A tryptophan on a beta strand, with a helix bearing phenylalanine and tyrosine nearby, marked the site on our target, the ribosomal silencing factor RsfS from Thermotogota. The binder was an antibody Fv. Every structure and binding outcome here came from prediction, and none was measured.

The target was: MIDVLRKILKKISEKGGENPVVLDMRKTPVPTDYFVIFTANSYTHMRAMRDELIDLIKELSLPLIYYDKGEEYEWLIIDAGSVVIHIFTEKGRDFYDLEGLWIDADRISV

The starting design was: VH: EVQLVQSGAEVKKPGSSVKVSCKASGGDVGYQFVSWVRQAPGQGLEWMGVIFALLGARNYAQKFQGRVTITADESTSTAYMELSSLRSEDTAVYYCARPVNPAGEPRSWGQGTLVTVSS VL: NFMLTQPHSVSESPGKTVTISCTRSSGSISSDYVQWYQQRPGSAPTTVIYEDSKRPSGVPDRFSGSIDSSSNSASLTISGLKTEDEADYYCQSYKTSPTGAVFGGGTKLTVL

The predicted pose of the binder on its target:
């Protein structure tokens, strides 16, 4: 699992995703192991990041349970089972405050 | 487009409870906010509460705190709203809606469920 | 906590333009997304504007939404009014934390 998170974070960094955060969700009632949260700088960048991360999930042979197909969303979700990736605009990230909702979840350095 | 189909109209006595269901055609109720909104005859829209099952989040309007319970069953793609201790002023059409903005479908409303509370 | 205030009713002739206001009582209107719903008599509401100014698929481009920070208000503008636009219109916003919805009181639009 740490190797999967490292590869996801590397892809985010390589494609200009900003301020990634990994939350350890294993002690929460949410049915996943990790949230990966980051900011994209435009709707076009969000969609490109979504498509890149979907390709990476398939390459890693992870399940692709759900992903948002929208064009101009402030928040996109990709559910790969053990990890859920959250792509936000800066405005969306501040408004929804997913990190504040889960302030008690451990942050992980990978 | 995701469709939201609600359970049928109900007639209830004061003091009882009602549970309204809201089934999403896309099978994705856990990945989106589901809000409940009611409208008394001749009145405006009144927000009751919201669930986002993936986030483990629920929030209720203060007016309904302690009387409303909102749940979701991801296996059947169905959200539920239960309102207890019913009064005549709870007579309304109850709507489920996917809130317009989070990662979901910004334009889906259920058809509404009339709940009539009379003695 | 804040309120959203709408005019009780507005009217205008077919072909003209109408603007329905939605004024926020405290905090900035720009802090939270504003949605607009149309409700015809006997029907469920439908979304005509979301995230301040975006239109769902199938909503005509004569519907537009805007934000005016100086008056702390949102507006729904309907140009080229048609008789089918006669309905109740509600604005809605969110609280920043915790998540909750606030509706305006509604505006009855009469065409003619």
């Amino acid at each position: 699992m740490i190797d999967v998170l490292r590869k996801i974070l590397k892809k985010i960094s390589e494609k200009g995703g900003e301020n990634p955060v990994v939350l350890d969700m294993r002690k929460t009632p949410v049915p996943t192991d990790y949230f990966v949260i980051f900011t994209a700088n435009s709707y076009t960048h969000m969609r490109a990041m979504r498509d890149e991360l979907i390709d990476l999930i398939k390459e890693l042979s992870l399940p692709l349970i759900y992903y948002d197909k929208g064009e101009e969303y402030e928040w996109l979700i990709i559910d790969a089972g053990s990890v859920v990736i959250h792509i936000f605009t800066e405005k969306g990230r501040d408004f929804y405050d997913l990190e504040g909702l889960w302030i008690d979840a451990d942050r992980i350095s990978v | 487009e995701v469709q939201l189909v609600q359970s049928g109209a109900e007639v209830k006595k004061p003091g009882s409870s009602v549970k309204v269901s809201c089934k999403a055609s896309g099978g994705d109720v856990g990945y989106q906010f589901v809000s409940w909104v009611r409208q008394a005859p001749g009145q405006g829209l009144e927000w009751m509460g919201v669930i986002f099952a993936l986030l483990g989040a629920r929030n209720y309007a203060q007016k309904f705190q302690g009387r409303v319970t909102i749940t979701a069953d991801e296996s059947t793609s169905t959200a539920y709203m239960e309102l207890s201790s019913l009064r005549s002023e709870d007579t309304a059409v109850y709507y489920c809606a996917r809130p317009v903005n989070p990662a979901g479908e910004p334009r889906s409303w259920g058809q509404g469920t009339l709940v009539t509370v009379s003695s | 906590n804040f309120m959203l205030t709408q005019p009780h009713s507005v009217s205008e002739s077919p072909g003209k333009t109408v603007t329905i206001s939605c004024t926020r009582s405290s905090g900035s209107i720009s802090s939270d997304y504003v949605q607009w719903y149309q409700q015809r008599p006997g029907s469920a509401p439908t979304t005509v504007i979301y995230e301040d100014s975006k239109r769902p698929s199938g909503v005509p481009d004569r519907f537009s939404g805007s934000i005016d920070s100086s008056s702390n208000s949102a507006s729904l503008t309907i140009s080229g009014l048609k008789t089918e636009d006669e309905a109740d219109y509600y604005c809605q916003s969110y609280k920043t934390s915790p998540t909750g919805a606030v509706f305006g009181g509604g505006t009855k639009l009469t065409v003619l």

I'll label antibody residues heavy or light, and all others belong to the target. Numbering runs sequentially along each chain. At the outset, the heavy chain covered that tryptophan, Trp75, and the neighbouring strands, while the light chain met Phe95 and Lys91 on the helix. Each candidate was made from the best design so far, the reference, and compared with it.

We began with light Thr96 to Arg, in CDR-L3. Predicted affinity improved, and the change was kept. The threonine had made no lasting contact, whereas arginine formed a salt bridge with target Asp94, hydrogen-bonded to its backbone and lay against Phe95. A long, positive side chain plausibly suited an acid beside an aromatic ring.

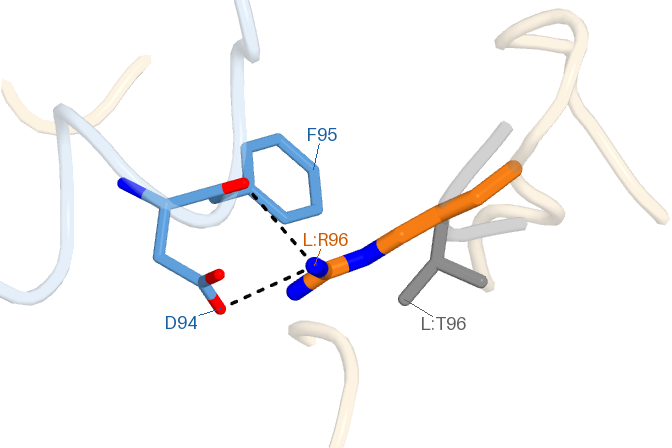
Light Thr96 (gray) to Arg (orange), with target Asp94 and Phe95 in blue. Dashes in these pictures mark polar contacts in a single prediction; the discussion ignores those that don't recur across predictions.

Next came light Ser97 to Gly with light Thr99 to Arg. This candidate seemed, in the prediction, to bind more strongly, and it became the reference. Neither old residue had held the target steadily. The arginine now rested on Leu101, the glycine grazed Phe95, and light Pro98 between them settled against that ring, although light Arg96 lost its packing and backbone hydrogen bond. Either change could have driven the gain.

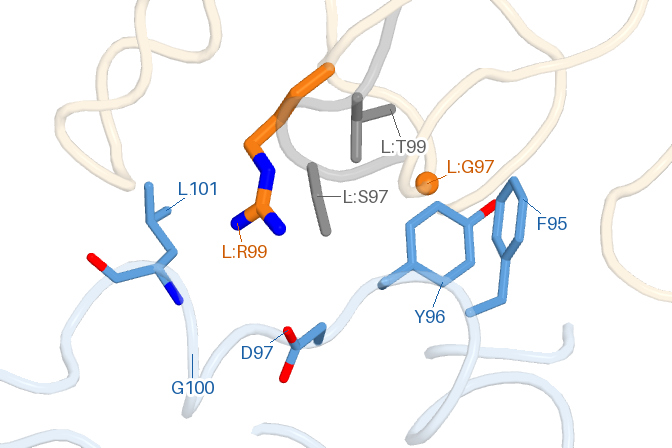
Light Thr99 to Arg and Ser97 to Gly, with target Phe95, Asp97 and Leu101.

Then we had heavy Val100 to Asp with light Tyr94 to Asp. The modelled grip was tighter, so both stayed. The heavy aspartate only brushed Tyr73, where valine had had no stable partner, and the light one gave up most of the tyrosine's contact with Phe95. The benefit may have been indirect: heavy Pro102 met Asp68, and light Arg96 re-engaged Phe95 and target Asp94.

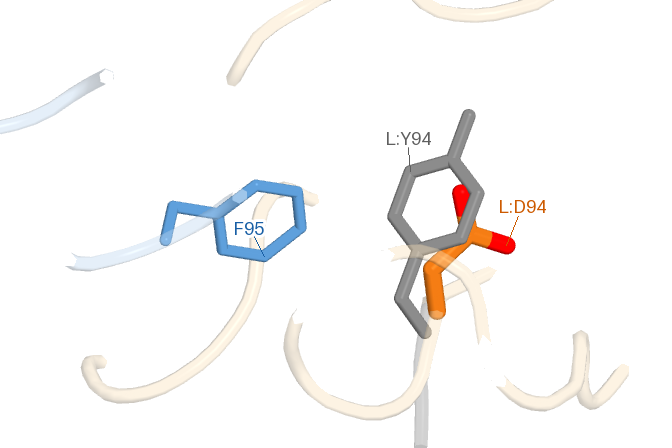
Light Tyr94 to Asp, with target Phe95.

For light Lys54 to Met, in CDR-L2, predicted affinity was about the same, and the reference stood. Lysine had hydrogen-bonded to Tyr43 and paired with Glu74, and methionine did neither. Perhaps those polar contacts earned little more than the cost of displacing water.

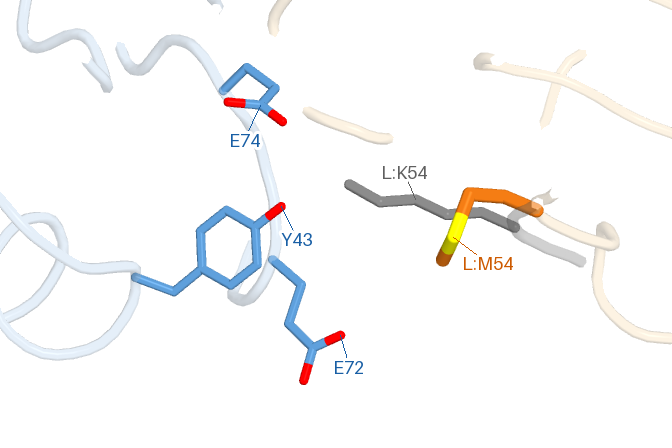
Light Lys54 to Met, with target Tyr43, Glu72 and Glu74.

Another candidate combined heavy Leu54 to Val, heavy Glu105 to Tyr, light Asp32 to Val and light Tyr33 to Ala. It appeared to bind less strongly in the model and was dropped. Light Tyr33 had hydrogen-bonded to Glu74 and pressed against Lys91 and Phe95, all of which alanine lost. The shorter heavy Val54 no longer nestled against Ile77 and Val84. Light Val32 still met Phe95, and heavy Tyr105 found no steady partner. Shrinking the two contact residues was the likely cost, though neither was isolated.

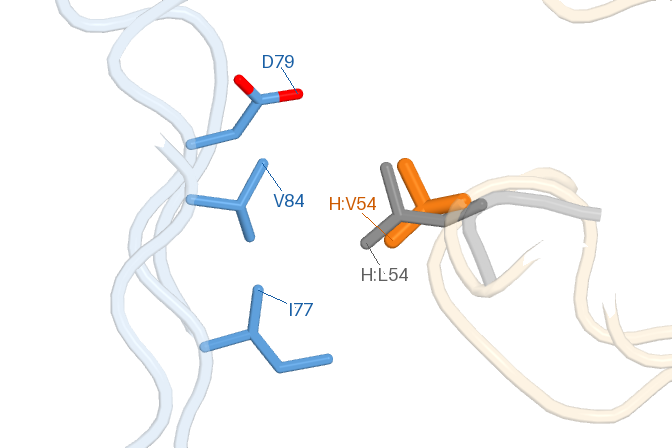
Heavy Leu54 to Val, with target Ile77, Asp79 and Val84.

With heavy Phe33 to Ala, heavy Gly56 to Val, heavy Pro106 to Ile and light Asp32 to Ala, the computed grip was looser, and the reference held. Heavy Phe33's contacts with Trp75 and Tyr96 vanished. Heavy Val56 reached Pro29 and Val30, but its neighbours suffered: heavy Leu54 left Val84, and heavy Leu55 lost its backbone hydrogen bond to Trp102. Replacing a flexible glycine may have strained CDR-H2. Heavy Ile106 stayed off the target, and light Ala32 remained on Phe95.

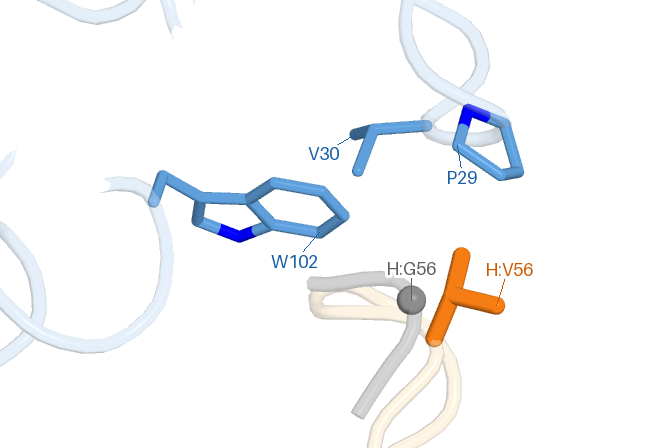
Heavy Gly56 to Val, with target Pro29, Val30 and Trp102.

Heavy Phe33 to Ala was then paired with heavy Glu105 to Tyr. Predicted affinity declined, and the pair was set aside. Again the ring's packing against Trp75 and Tyr96 disappeared, while the tyrosine merely traded faint contacts with Phe95 and Tyr96 for one with Tyr73. A new salt bridge from light Arg96 to Asp97 apparently could not compensate.

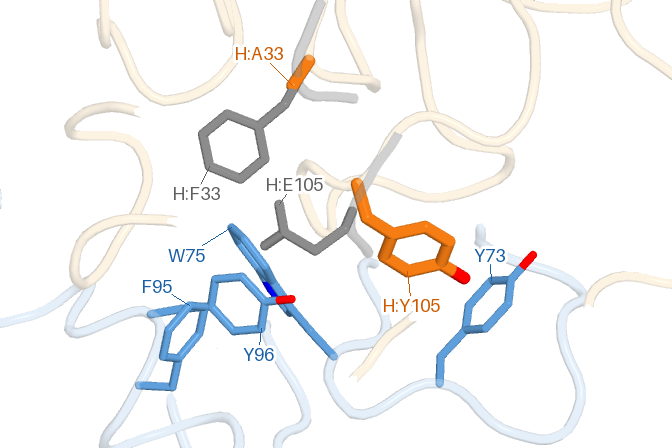
Heavy Phe33 to Ala and Glu105 to Tyr, with target Tyr73, Trp75, Phe95 and Tyr96.

What about heavy Leu55 to Asp with light Arg96 to Tyr? This candidate was predicted to bind far less strongly and was discarded. No reliable pose emerged, so I can only reason from the old contacts. The leucine had sat among Phe35, Trp75 and Leu98, a greasy setting poorly suited to a carboxylate, and tyrosine could not replace arginine's salt bridge to target Asp94.

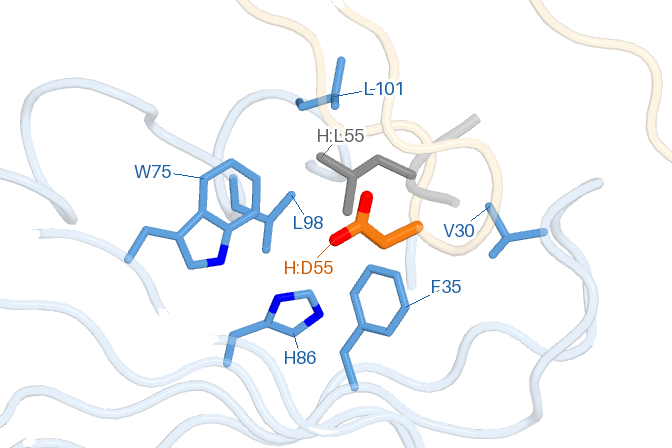
Heavy Leu55 to Asp, with target Phe35, Trp75 and Leu98.

Heavy Tyr31 to Ile, in CDR-H1, came alone. The expected grip was far looser, with no dependable placement on the target, so tyrosine stayed. It had lain against Tyr66 and Asp79 and hydrogen-bonded to that aspartate. Isoleucine offered neither ring nor hydroxyl, which suggested that hydrophobic bulk alone was insufficient here.

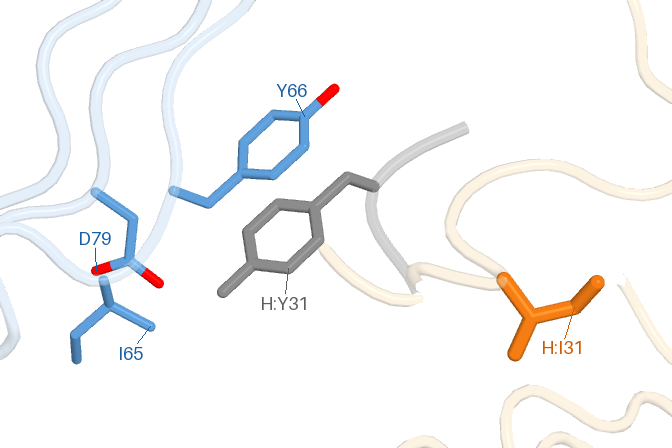
Heavy Tyr31 to Ile, laid onto the earlier design's pose, with target Ile65, Tyr66 and Asp79.

The next candidate carried heavy Phe33 to Ala, heavy Ala53 to Pro, light Ser31 to Thr and light Pro98 to Leu. Computed affinity rose, and all four went forward. Light Leu98 packed against Tyr96, which the proline had only skimmed. Heavy Pro53 made no steady contact, and light Thr31 grazed Phe95 as serine had. Heavy Phe33's contacts were lost once more, as was a salt bridge from light Arg99 to Asp97. The leucine may have made up for the missing ring at Tyr96, but it was never tested alone.

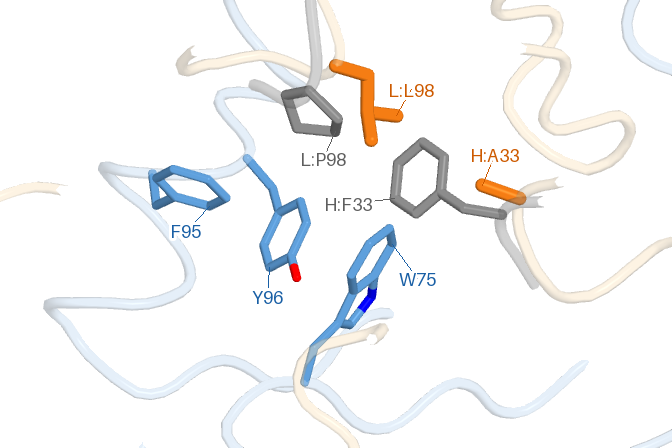
Light Pro98 to Leu and heavy Phe33 to Ala, with target Trp75, Phe95 and Tyr96.

Then came heavy Phe52 to Ala, heavy Ala103 to Gly, light Ser30 to Gly and light Arg96 to Pro. Modelled binding looked far weaker, and none was kept. By now the arginine had bridged both Asp94 and Asp97 on the target, and proline managed only a glancing touch on Phe95. Heavy Ala52 lost Trp75, heavy Gly103 eased off Tyr73, and light position 30 had no stable contact either way. Damage at both helix and strands probably added up.

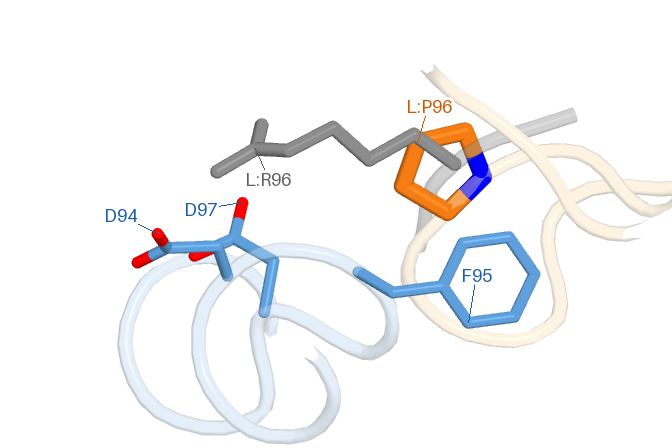
Light Arg96 to Pro, with target Asp94, Phe95 and Asp97.

With heavy Phe52 to Leu, heavy Gly104 to Ala, light Asp94 to Asn and light Gly97 to His, the predicted grip was far looser, and the reference remained. The contacts did not explain this. Leucine still met Trp75, asparagine still met Phe95, alanine brushed Tyr96, and histidine kept the backbone hydrogen bond to Phe95 while adding contact with Asp97. The glycines may have allowed loop shapes that larger residues disfavored.

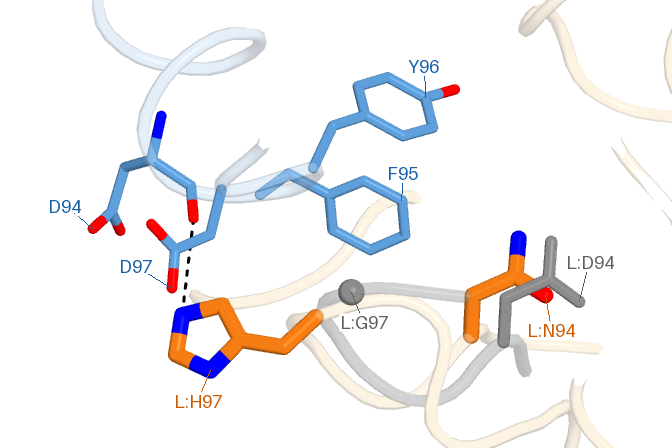
Light Gly97 to His and Asp94 to Asn, with target Asp94, Phe95, Tyr96 and Asp97.

For heavy Leu54 to Trp, computed affinity fell, so leucine was retained. It had fitted against Ile77 and Val84. Tryptophan kept Ile77 but exchanged Val84 for Trp75, which heavy Phe52 lost and light Leu98 picked up. The larger ring may have crowded out its neighbour.

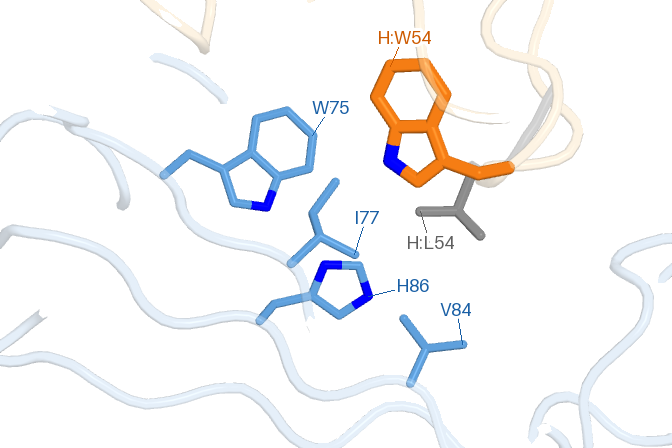
Heavy Leu54 to Trp, with target Trp75, Ile77, Val84 and His86.

Light Asp32 to Ala, in CDR-L1, was then tried by itself. It seemed, by prediction, to bind more strongly, and it was kept. Alanine preserved the contact with Phe95, and its backbone, like that of light Ser30, now hydrogen-bonded to Lys91. Heavy Asn101 also gained packing and a hydrogen bond with Tyr96. A small neutral side chain may have let the loop settle against the helix, a benefit perhaps masked earlier by the accompanying changes.

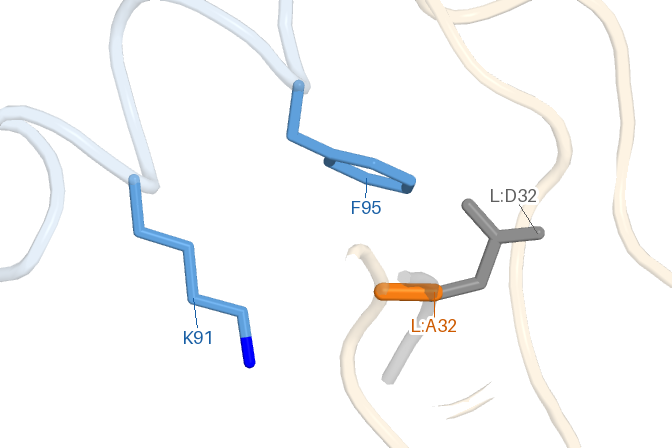
Light Asp32 to Ala, with target Lys91 and Phe95.

That candidate was the best overall, with a confidently modelled interface and predicted binding far stronger than at the start.

Its sequence was: VH: EVQLVQSGAEVKKPGSSVKVSCKASGGDVGYQAVSWVRQAPGQGLEWMGVIFPLLGARNYAQKFQGRVTITADESTSTAYMELSSLRSEDTAVYYCARPDNPAGEPRSWGQGTLVTVSS VL: NFMLTQPHSVSESPGKTVTISCTRSSGSISTAYVQWYQQRPGSAPTTVIYEDSKRPSGVPDRFSGSIDSSSNSASLTISGLKTEDEADYYCQSDKRGLRGAVFGGGTKLTVL

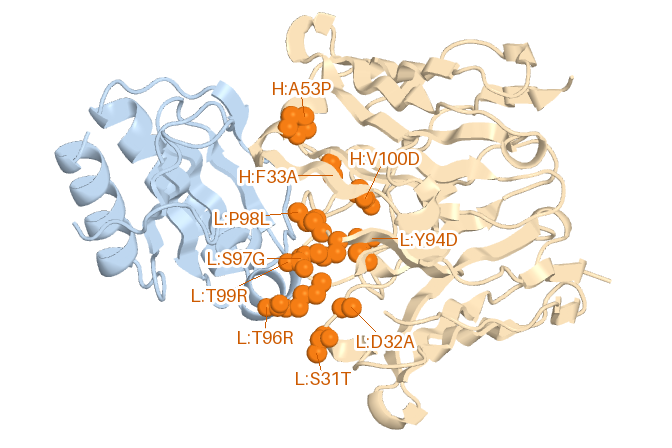
The whole final complex, with the target pale blue, the binder pale orange and side chains that differ from the start as orange spheres.

So what did this target want? Over the strands, the predictions favored a hydrogen-bonding aromatic at heavy 31 for Tyr66 and Asp79, phenylalanine at heavy 52 against Trp75, and leucine-sized hydrophobes at heavy 54 and 55. Along the helix, they favored arginine at light 96 for the target's aspartates and a small neutral residue at light 32. Tyrosine at light 33, glycine at light 97 and leucine at light 98 were supported only by grouped changes, as were heavy 52 and 55. The predictions tolerated losing the lysine at light 54, but went against isoleucine at heavy 31, tryptophan at heavy 54, and combinations that put charge into the hydrophobic patch, replaced loop glycines or removed aromatic contacts without compensation.